The target is an M67 family metallopeptidase from an Acidobacteriota bacterium.

Target sequence: MGKVITIPNEINQDLIRQAEMESPKECCGLLGGNDGLVSSRYPLLNRAAIPETSYFAAPDELFRAIKLMRERGEELIAIYHSHPKTDPYPSRKDLDMAFYAQAVYLIISLKNDASARAFTIVSPKVSEVEIKII

Starting nanobody, numbered sequentially along the chain: QVQLVESGGGLVQPGGSLRLSCAASGSLFKYYNFGWYRQAPGEQRESVASMLYNGATNYADSVKGRFTISRDNAKNTVALQMNSLKPEDTAVYYCHARLVLLGSTLSYWGQGTQVTVSS

Computed backbone of the complex, before any changes:
Amino acid sequence: MGKVITIPNEINQDLIRQAEMESPKECCGLLGGNDGLVSSRYPLLNRAAIPETSYFAAPDELFRAIKLMRERGEELIAIYHSHPKTDPYPSRKDLDMAFYAQAVYLIISLKNDASARAFTIVSPKVSEVEIKII
Amino acid sequence: QVQLVESGGGLVQPGGSLRLSCAASGSLFKYYNFGWYRQAPGEQRESVASMLYNGATNYADSVKGRFTISRDNAKNTVALQMNSLKPEDTAVYYCHARLVLLGSTLSYWGQGTQVTVSS
Repeated sequence: MGKVITIPNEINQDLIRQAEMESPKECCGLLGGNDGLVSSRYPLLNRAAIPETSYFAAPDELFRAIKLMRERGEELIAIYHSHPKTDPYPSRKDLDMAFYAQAVYLIISLKNDASARAFTIVSPKVSEVEIKII
Repeated sequence: QVQLVESGGGLVQPGGSLRLSCAASGSLFKYYNFGWYRQAPGEQRESVASMLYNGATNYADSVKGRFTISRDNAKNTVALQMNSLKPEDTAVYYCHARLVLLGSTLSYWGQGTQVTVSS
């Protein structure tokens, strides 16, 4: 158990609310911060053609989020999306889209009660990252 | 946005060397794929060298063995070492950065730096 991502409770609740409001579509976005501590959520509208099982953020909206993250002095802490009907575990599509070994991928599931898991992915290997809510 | 600033261009004799540098600003430097491209007057811009975020490199056949791309994540810089320069290498050289995130591709170009190989 090496890597930990720390999320303030308020941001965790905002992640869940976003996932619930967008259901049955997947939601997506970025978490910014420093030293594994999340300080900002950057929600992005899912513009995928089949948004119930995939996600896509428009380049200009993504650009604006990254610009703001830089202006706040934040690093990318996690890339997140939701699974409205499936477990909080990477799908085959999620694995194919996980290009960055050093990135943390956070998945929020609404299958039962809201739950979240986080991972690092060096395809095909998936390793869990601990989530600490403060 | 990523801002890319190239430097190191100039006039050099055939057989000489130049080192181009591209300074990048931005919080996501280590995730970018970088490339060097060149364009001579009246020609299409062509890829010269590329380096993926994971360090994998690719080179145009015309420069293999003569040019080397490298990156320094600590300094947020990408370099192109150009050895054994030929008149055919004369062009404006551009730094390019590409990021693929959340299914989307972001692409950024520098302003370019002139390389002239002439006696």

All structures here are computed, and so is every verdict on whether a swap helps, harms or preserves binding.

## Round 1: Positions 27 and 103

Ser27→Asn/Gly103→Asp is predicted to impair binding severely. In the template, the best design so far, binder Ser27 rests against target Arg70, while binder Gly103 grazes target Phe56 and Met97. Aspartate may be unwelcome beside those nonpolar groups, but the variant has no reliable pose to confirm this.

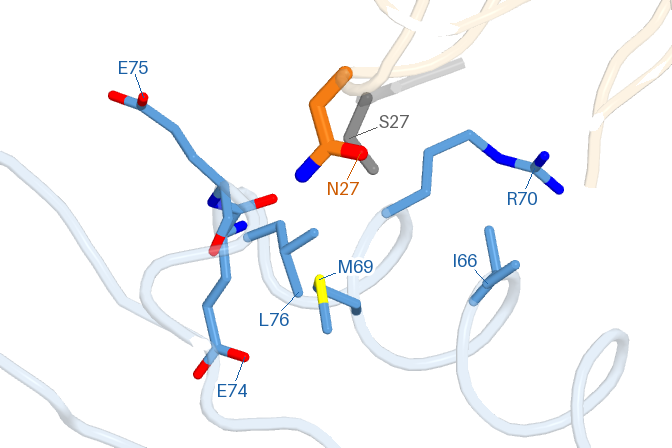
Ser27→Asn overlaid on the template's pose near target Arg70 and Glu74, with the old side chain gray, the new orange and target residues blue. Dashes in these pictures mark polar contacts in a single prediction; a bond that most other predictions lack is treated as absent in the text.

## Round 2: Positions 102 and 104

With Leu102→Phe/Ser104→Leu, the modelled interaction gets much weaker. The template's CDR3 fits Leu102 among target Gly29, Leu30, Tyr55, Ala57 and Ile79, and both replaced residues hydrogen-bond to the target's Ala57 backbone. A rigid ring or the loss of serine's hydroxyl could disturb this arrangement, though the new pose is uncertain.

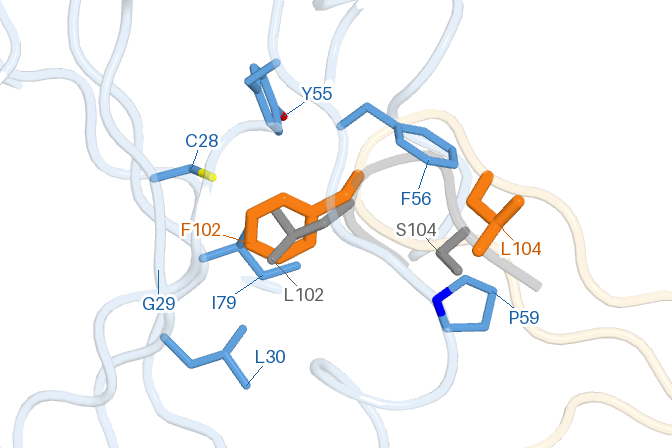
Leu102→Phe/Ser104→Leu with target Leu30, Tyr55, Phe56, Pro59 and Ile79.

## Round 3: Positions 27 and 104

Ser27→Arg/Ser104→Met is predicted to diminish binding. The first swap would bring positive charge toward target Arg70, and the second replaces a small polar residue beside target Phe56 and Pro59. Without a dependable pose, either remains a possible cause.

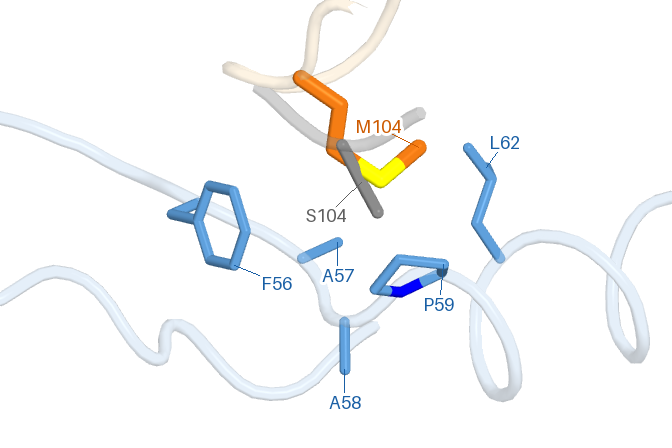
Ser104→Met beside target Phe56, Ala57 and Pro59.

## Round 4: Positions 28 and 101

Leu28→Asp/Leu101→Gly leaves predicted binding about the same. The nanobody docks differently: its residue 28 leaves target Ile66 and Leu76 for the like charge of target Asp60, and its residue 101 gives up packing on target Leu30, Leu62 and Ile79. These contacts do not explain the tie, and the template keeps both leucines.

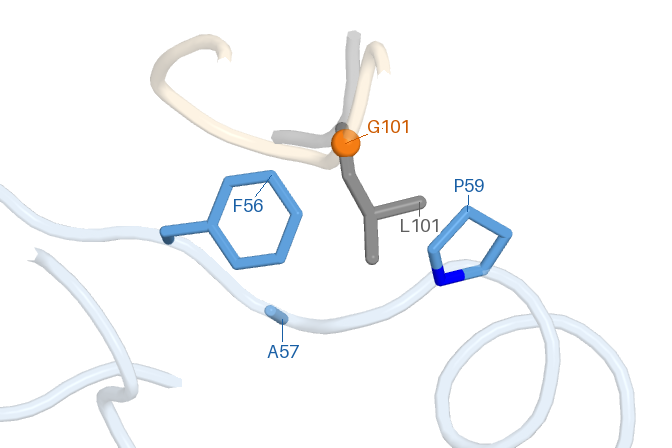
Leu101→Gly near target Phe56, Ala57 and Pro59, with the old binder overlaid on the new pose.

## Round 5: Positions 27 and 31

The swaps Ser27→Gly/Tyr31→His weaken the modelled interaction. Glycine only brushes target Arg70. Histidine hydrogen-bonds to the target's Gln102 backbone but lacks tyrosine's packing against target Leu76, Tyr100 and Gln102. Binder Tyr53 and Val100 also lose hold of target Phe99, so one new polar bond seems poor compensation.

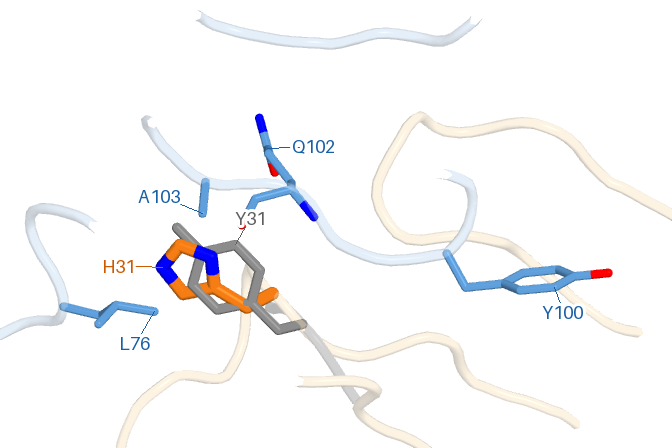
Tyr31→His among target Leu76, Tyr100 and Gln102.

## Round 6: Positions 99 and 106

Leu99→Met/Leu106→Trp is predicted to diminish binding sharply. In the template, Leu99 lies on target Tyr100, and Leu106 on the helix bearing target Pro59 and Leu62. Tryptophan may be too bulky there, but no trustworthy pose emerges and neither swap is tested alone.

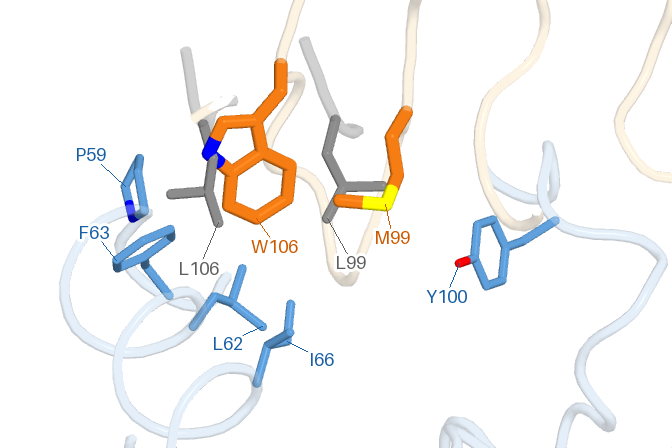
Leu99→Met/Leu106→Trp with target Pro59, Leu62, Phe63 and Tyr100.

## Round 7: Positions 28 and 102

Leu28→Phe/Leu102→Met is predicted to improve binding. Phenylalanine retains target Ile66 and Leu76 and adds Met69. Methionine keeps leucine's contacts, including the backbone bond to target Ala57, and reaches target Cys28 and Leu44, as a longer, flexible chain can. Binder Ser27 now touches target Met69 and hydrogen-bonds to the target's Glu74 backbone. Fuller nonpolar packing is the likely benefit, and both swaps enter the template.

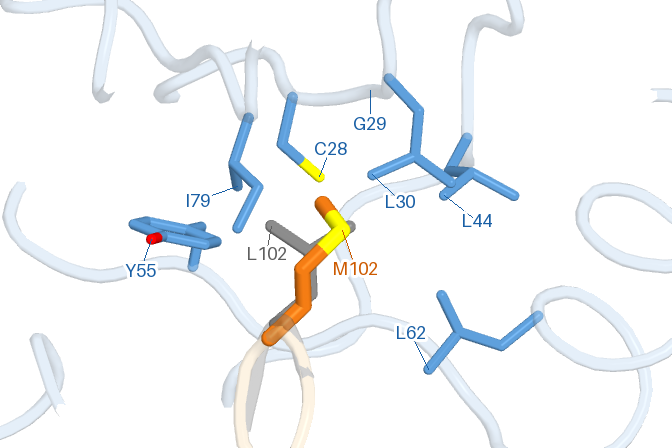
Leu102→Met among target Cys28, Leu30, Leu44, Tyr55 and Ile79.

## Round 8: Positions 100 and 101

After Val100→Ile/Leu101→Val, the modelled interaction gets weaker. Isoleucine reproduces valine's contacts with target Phe99 and Tyr100, but the shortened binder residue 101 no longer reaches target Leu30, and binder Tyr53 slips off target Phe99. Lost packing is a plausible cause in this pose, although glycine at 101 is tolerated in round 4's different one.

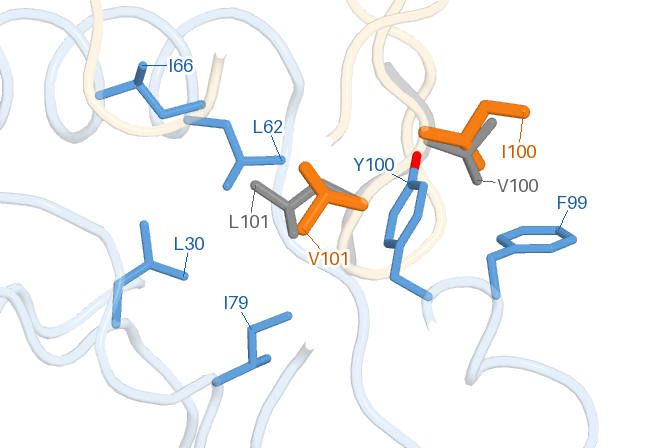
Val100→Ile/Leu101→Val with target Leu30, Leu62, Ile79, Phe99 and Tyr100.

## Round 9: Positions 27 and 53

Ser27→Glu/Tyr53→Val is predicted to impair binding. Glutamate forms a salt bridge with target Arg70 in place of serine's bond to the Glu74 backbone, while valine keeps target Tyr100 but loses Phe99. The pose shifts, drawing binder Phe28 and Tyr31 off target Leu76 and toward the Phe63–Ile66 helix. The ion pair apparently cannot repay these losses.

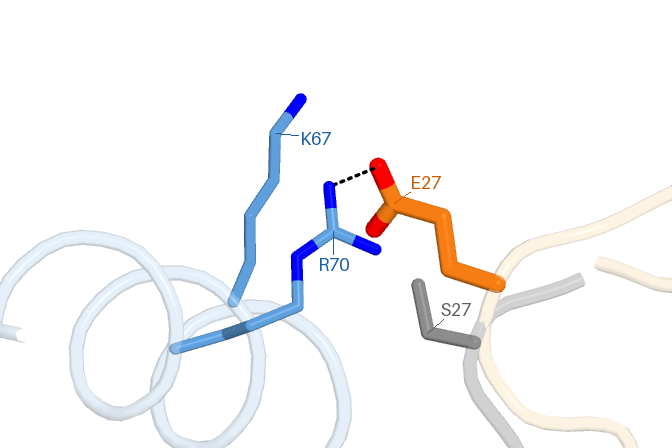
Ser27→Glu near target Lys67 and Arg70, with the old binder overlaid on the new pose.

## Round 10: Positions 53 and 99

Predicted binding holds roughly steady with Tyr53→Phe/Leu99→Ile. Phenylalanine still packs against target Phe99 and Tyr100 without tyrosine's hydrogen bond to the Phe99 backbone, suggesting that the ring matters more than the hydroxyl. Isoleucine, like the leucine before it, only skims the target. The template is unchanged.

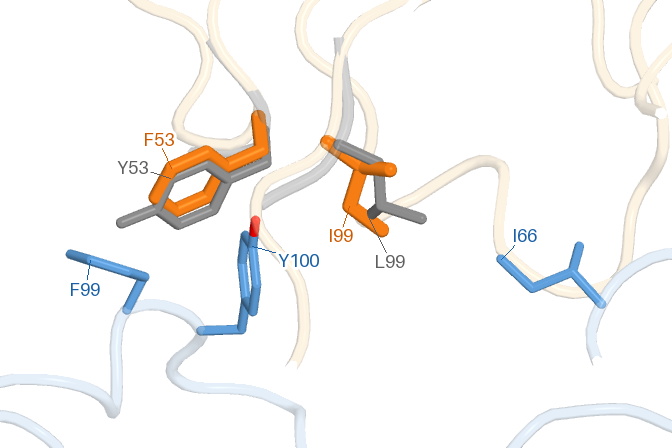
Tyr53→Phe/Leu99→Ile with target Ile66, Phe99 and Tyr100.

## Round 11: Positions 101 and 102

Leu101→Phe/Met102→Leu makes the modelled interaction far weaker. The pair gives up methionine's reach and puts a ring where leucine meets target Leu30, Leu62 and Ile79. Because the starting nanobody docks with Leu102, crowding by phenylalanine is the likelier reason that no convincing pose appears.

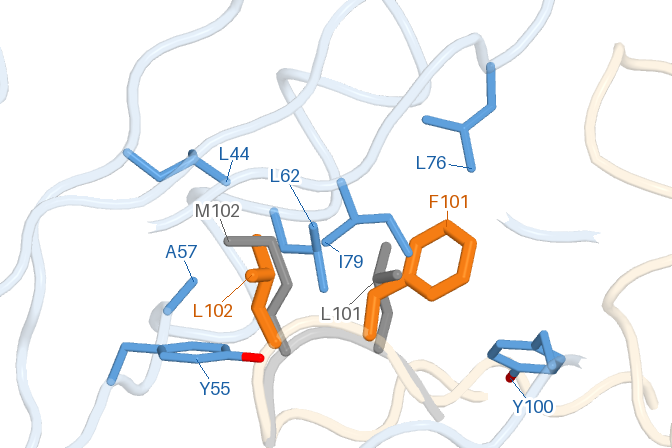
Leu101→Phe/Met102→Leu with target Leu44, Tyr55, Leu62 and Ile79.

## Round 12: Positions 27 and 28

Ser27→Asn/Phe28→Asn is predicted to diminish binding greatly. The asparagines hydrogen-bond to the target backbone at Glu74 and Leu76, respectively, but the former packing against target Ile66, Met69 and Leu76 disappears. In this pose, small amides seem a poor substitute for covering that nonpolar patch.

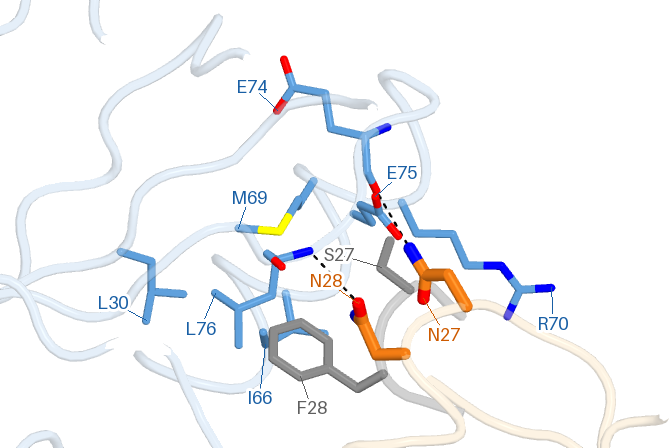
Ser27→Asn/Phe28→Asn with target Ile66, Met69, Glu74 and Leu76.

## Round 13: Positions 54 and 102

With Asn54→Ser/Met102→Leu, predicted binding declines. Binder residue 54 has no lasting target contact in either form. Leucine keeps the backbone bond to target Ala57 but falls short of target Cys28 and Leu44, and binder Ser27 loses target Met69. This points toward methionine's reach being useful, although the swap is not isolated.

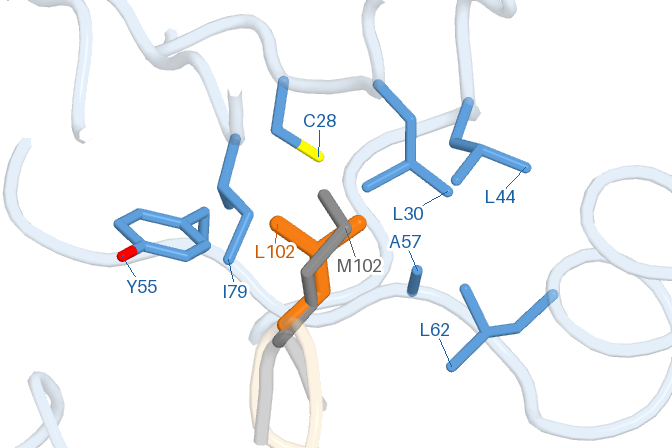
Met102→Leu among target Cys28, Leu30, Leu44 and Tyr55.

## Round 14: Positions 54 and 108

Asn54→Thr/Tyr108→Trp is predicted to boost binding. Threonine makes no steady target contact, whereas tryptophan extends tyrosine's packing on target Phe63 to Ile66, one helical turn away. Binder Gln1 also regains a backbone hydrogen bond to target Arg70. The broader ring plausibly covers the helix better, and both swaps are carried forward.

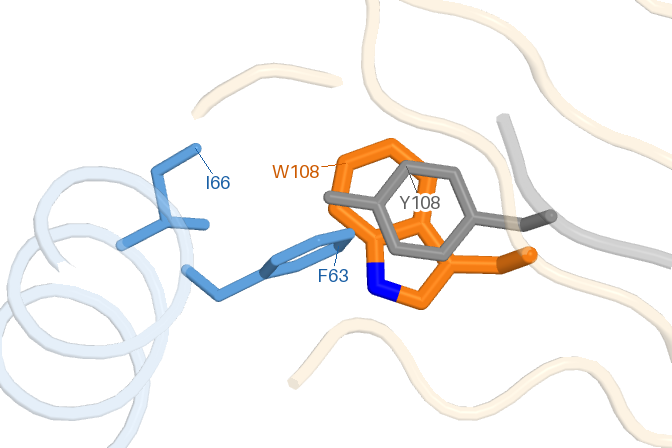
Tyr108→Trp against target Phe63 and Ile66.

## Round 15: Positions 33 and 100

The pair Asn33→Ser/Val100→Met makes the modelled interaction stronger. Binder residue 33 has no consistent target contact, and methionine repeats valine's packing on target Phe99 and backbone bond to target Tyr100. Binder Tyr31 gains contact with target Gln102, and binder Leu99 with target Tyr100, while binder Tyr53 loses its hydrogen bond. The swapped residues' own contacts leave the gain unexplained. Both join the template.

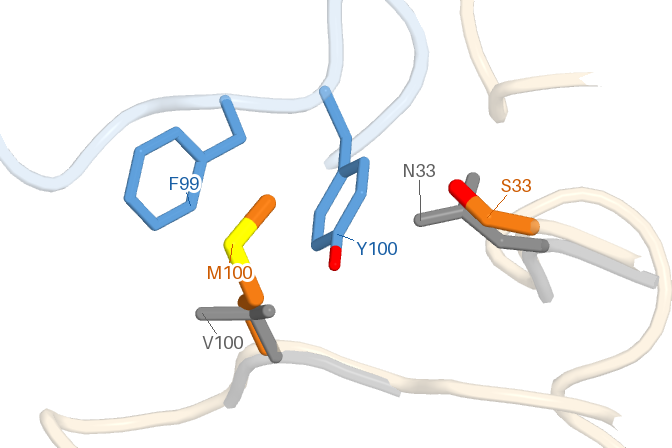
Asn33→Ser/Val100→Met with target Phe99 and Tyr100.

## Round 16: Positions 31 and 53

Tyr31→Met/Tyr53→Val is predicted to impair binding. Methionine keeps target Leu76 and Tyr100 but loses Gln102 and Ala103, and valine again misses target Phe99. Binder Lys30 also stops packing on target Gln102. The two rings probably cover this loop more fully than their replacements can.

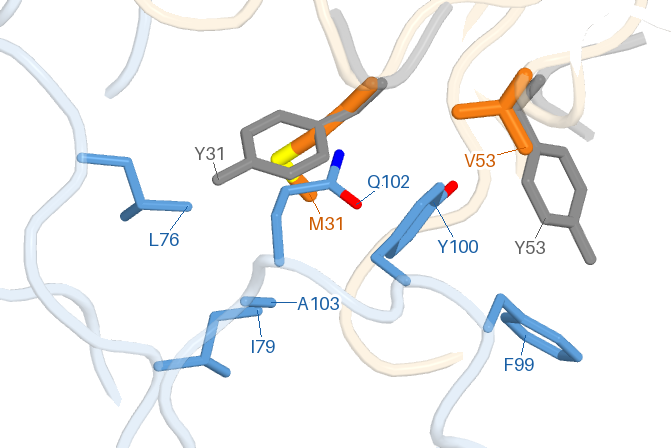
Tyr31→Met/Tyr53→Val with target Leu76, Phe99, Tyr100, Gln102 and Ala103.

## What the predictions favor

The best design is the template from round 15, carrying Leu28→Phe/Asn33→Ser/Asn54→Thr/Val100→Met/Leu102→Met/Tyr108→Trp. It has a confidently modelled interface and is predicted to bind far better than the starting nanobody.

Final sequence: QVQLVESGGGLVQPGGSLRLSCAASGSFFKYYSFGWYRQAPGEQRESVASMLYTGATNYADSVKGRFTISRDNAKNTVALQMNSLKPEDTAVYYCHARLMLMGSTLSWWGQGTQVTVSS

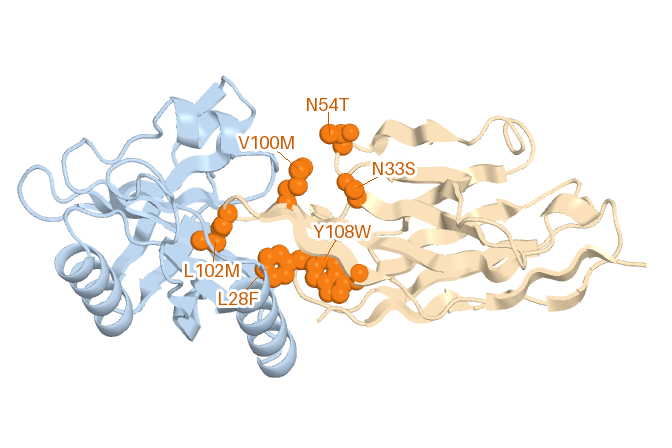
The final complex, with the target pale blue, the binder pale orange and side chains that differ from the start as orange spheres.

The predictions favor broad nonpolar packing supported by hydrogen bonds to the target backbone. In CDR3, binder position 102 suits a long, flexible methionine reaching target Cys28 and Leu44 while its backbone pairs with target Ala57. Binder Ser104 bonds to the same alanine, and binder Met100 lies on target Phe99. Leucines at binder positions 101 and 106 meet target Leu62, and tryptophan at 108 covers target Phe63.

In CDR1 and CDR2, the models prefer a small serine at binder position 27 and aromatic rings at 28, 31 and 53. The first ring covers target Ile66, Met69 and Leu76, and the other two share the target loop from Phe99 to Ala103.

Since every swap comes paired, the cautions are provisional: avoid rigid bulk at binder positions 101, 102 and 106, aspartate at 103, larger nonpolar residues at 104, and trading aromatic packing for a lone hydrogen bond or salt bridge.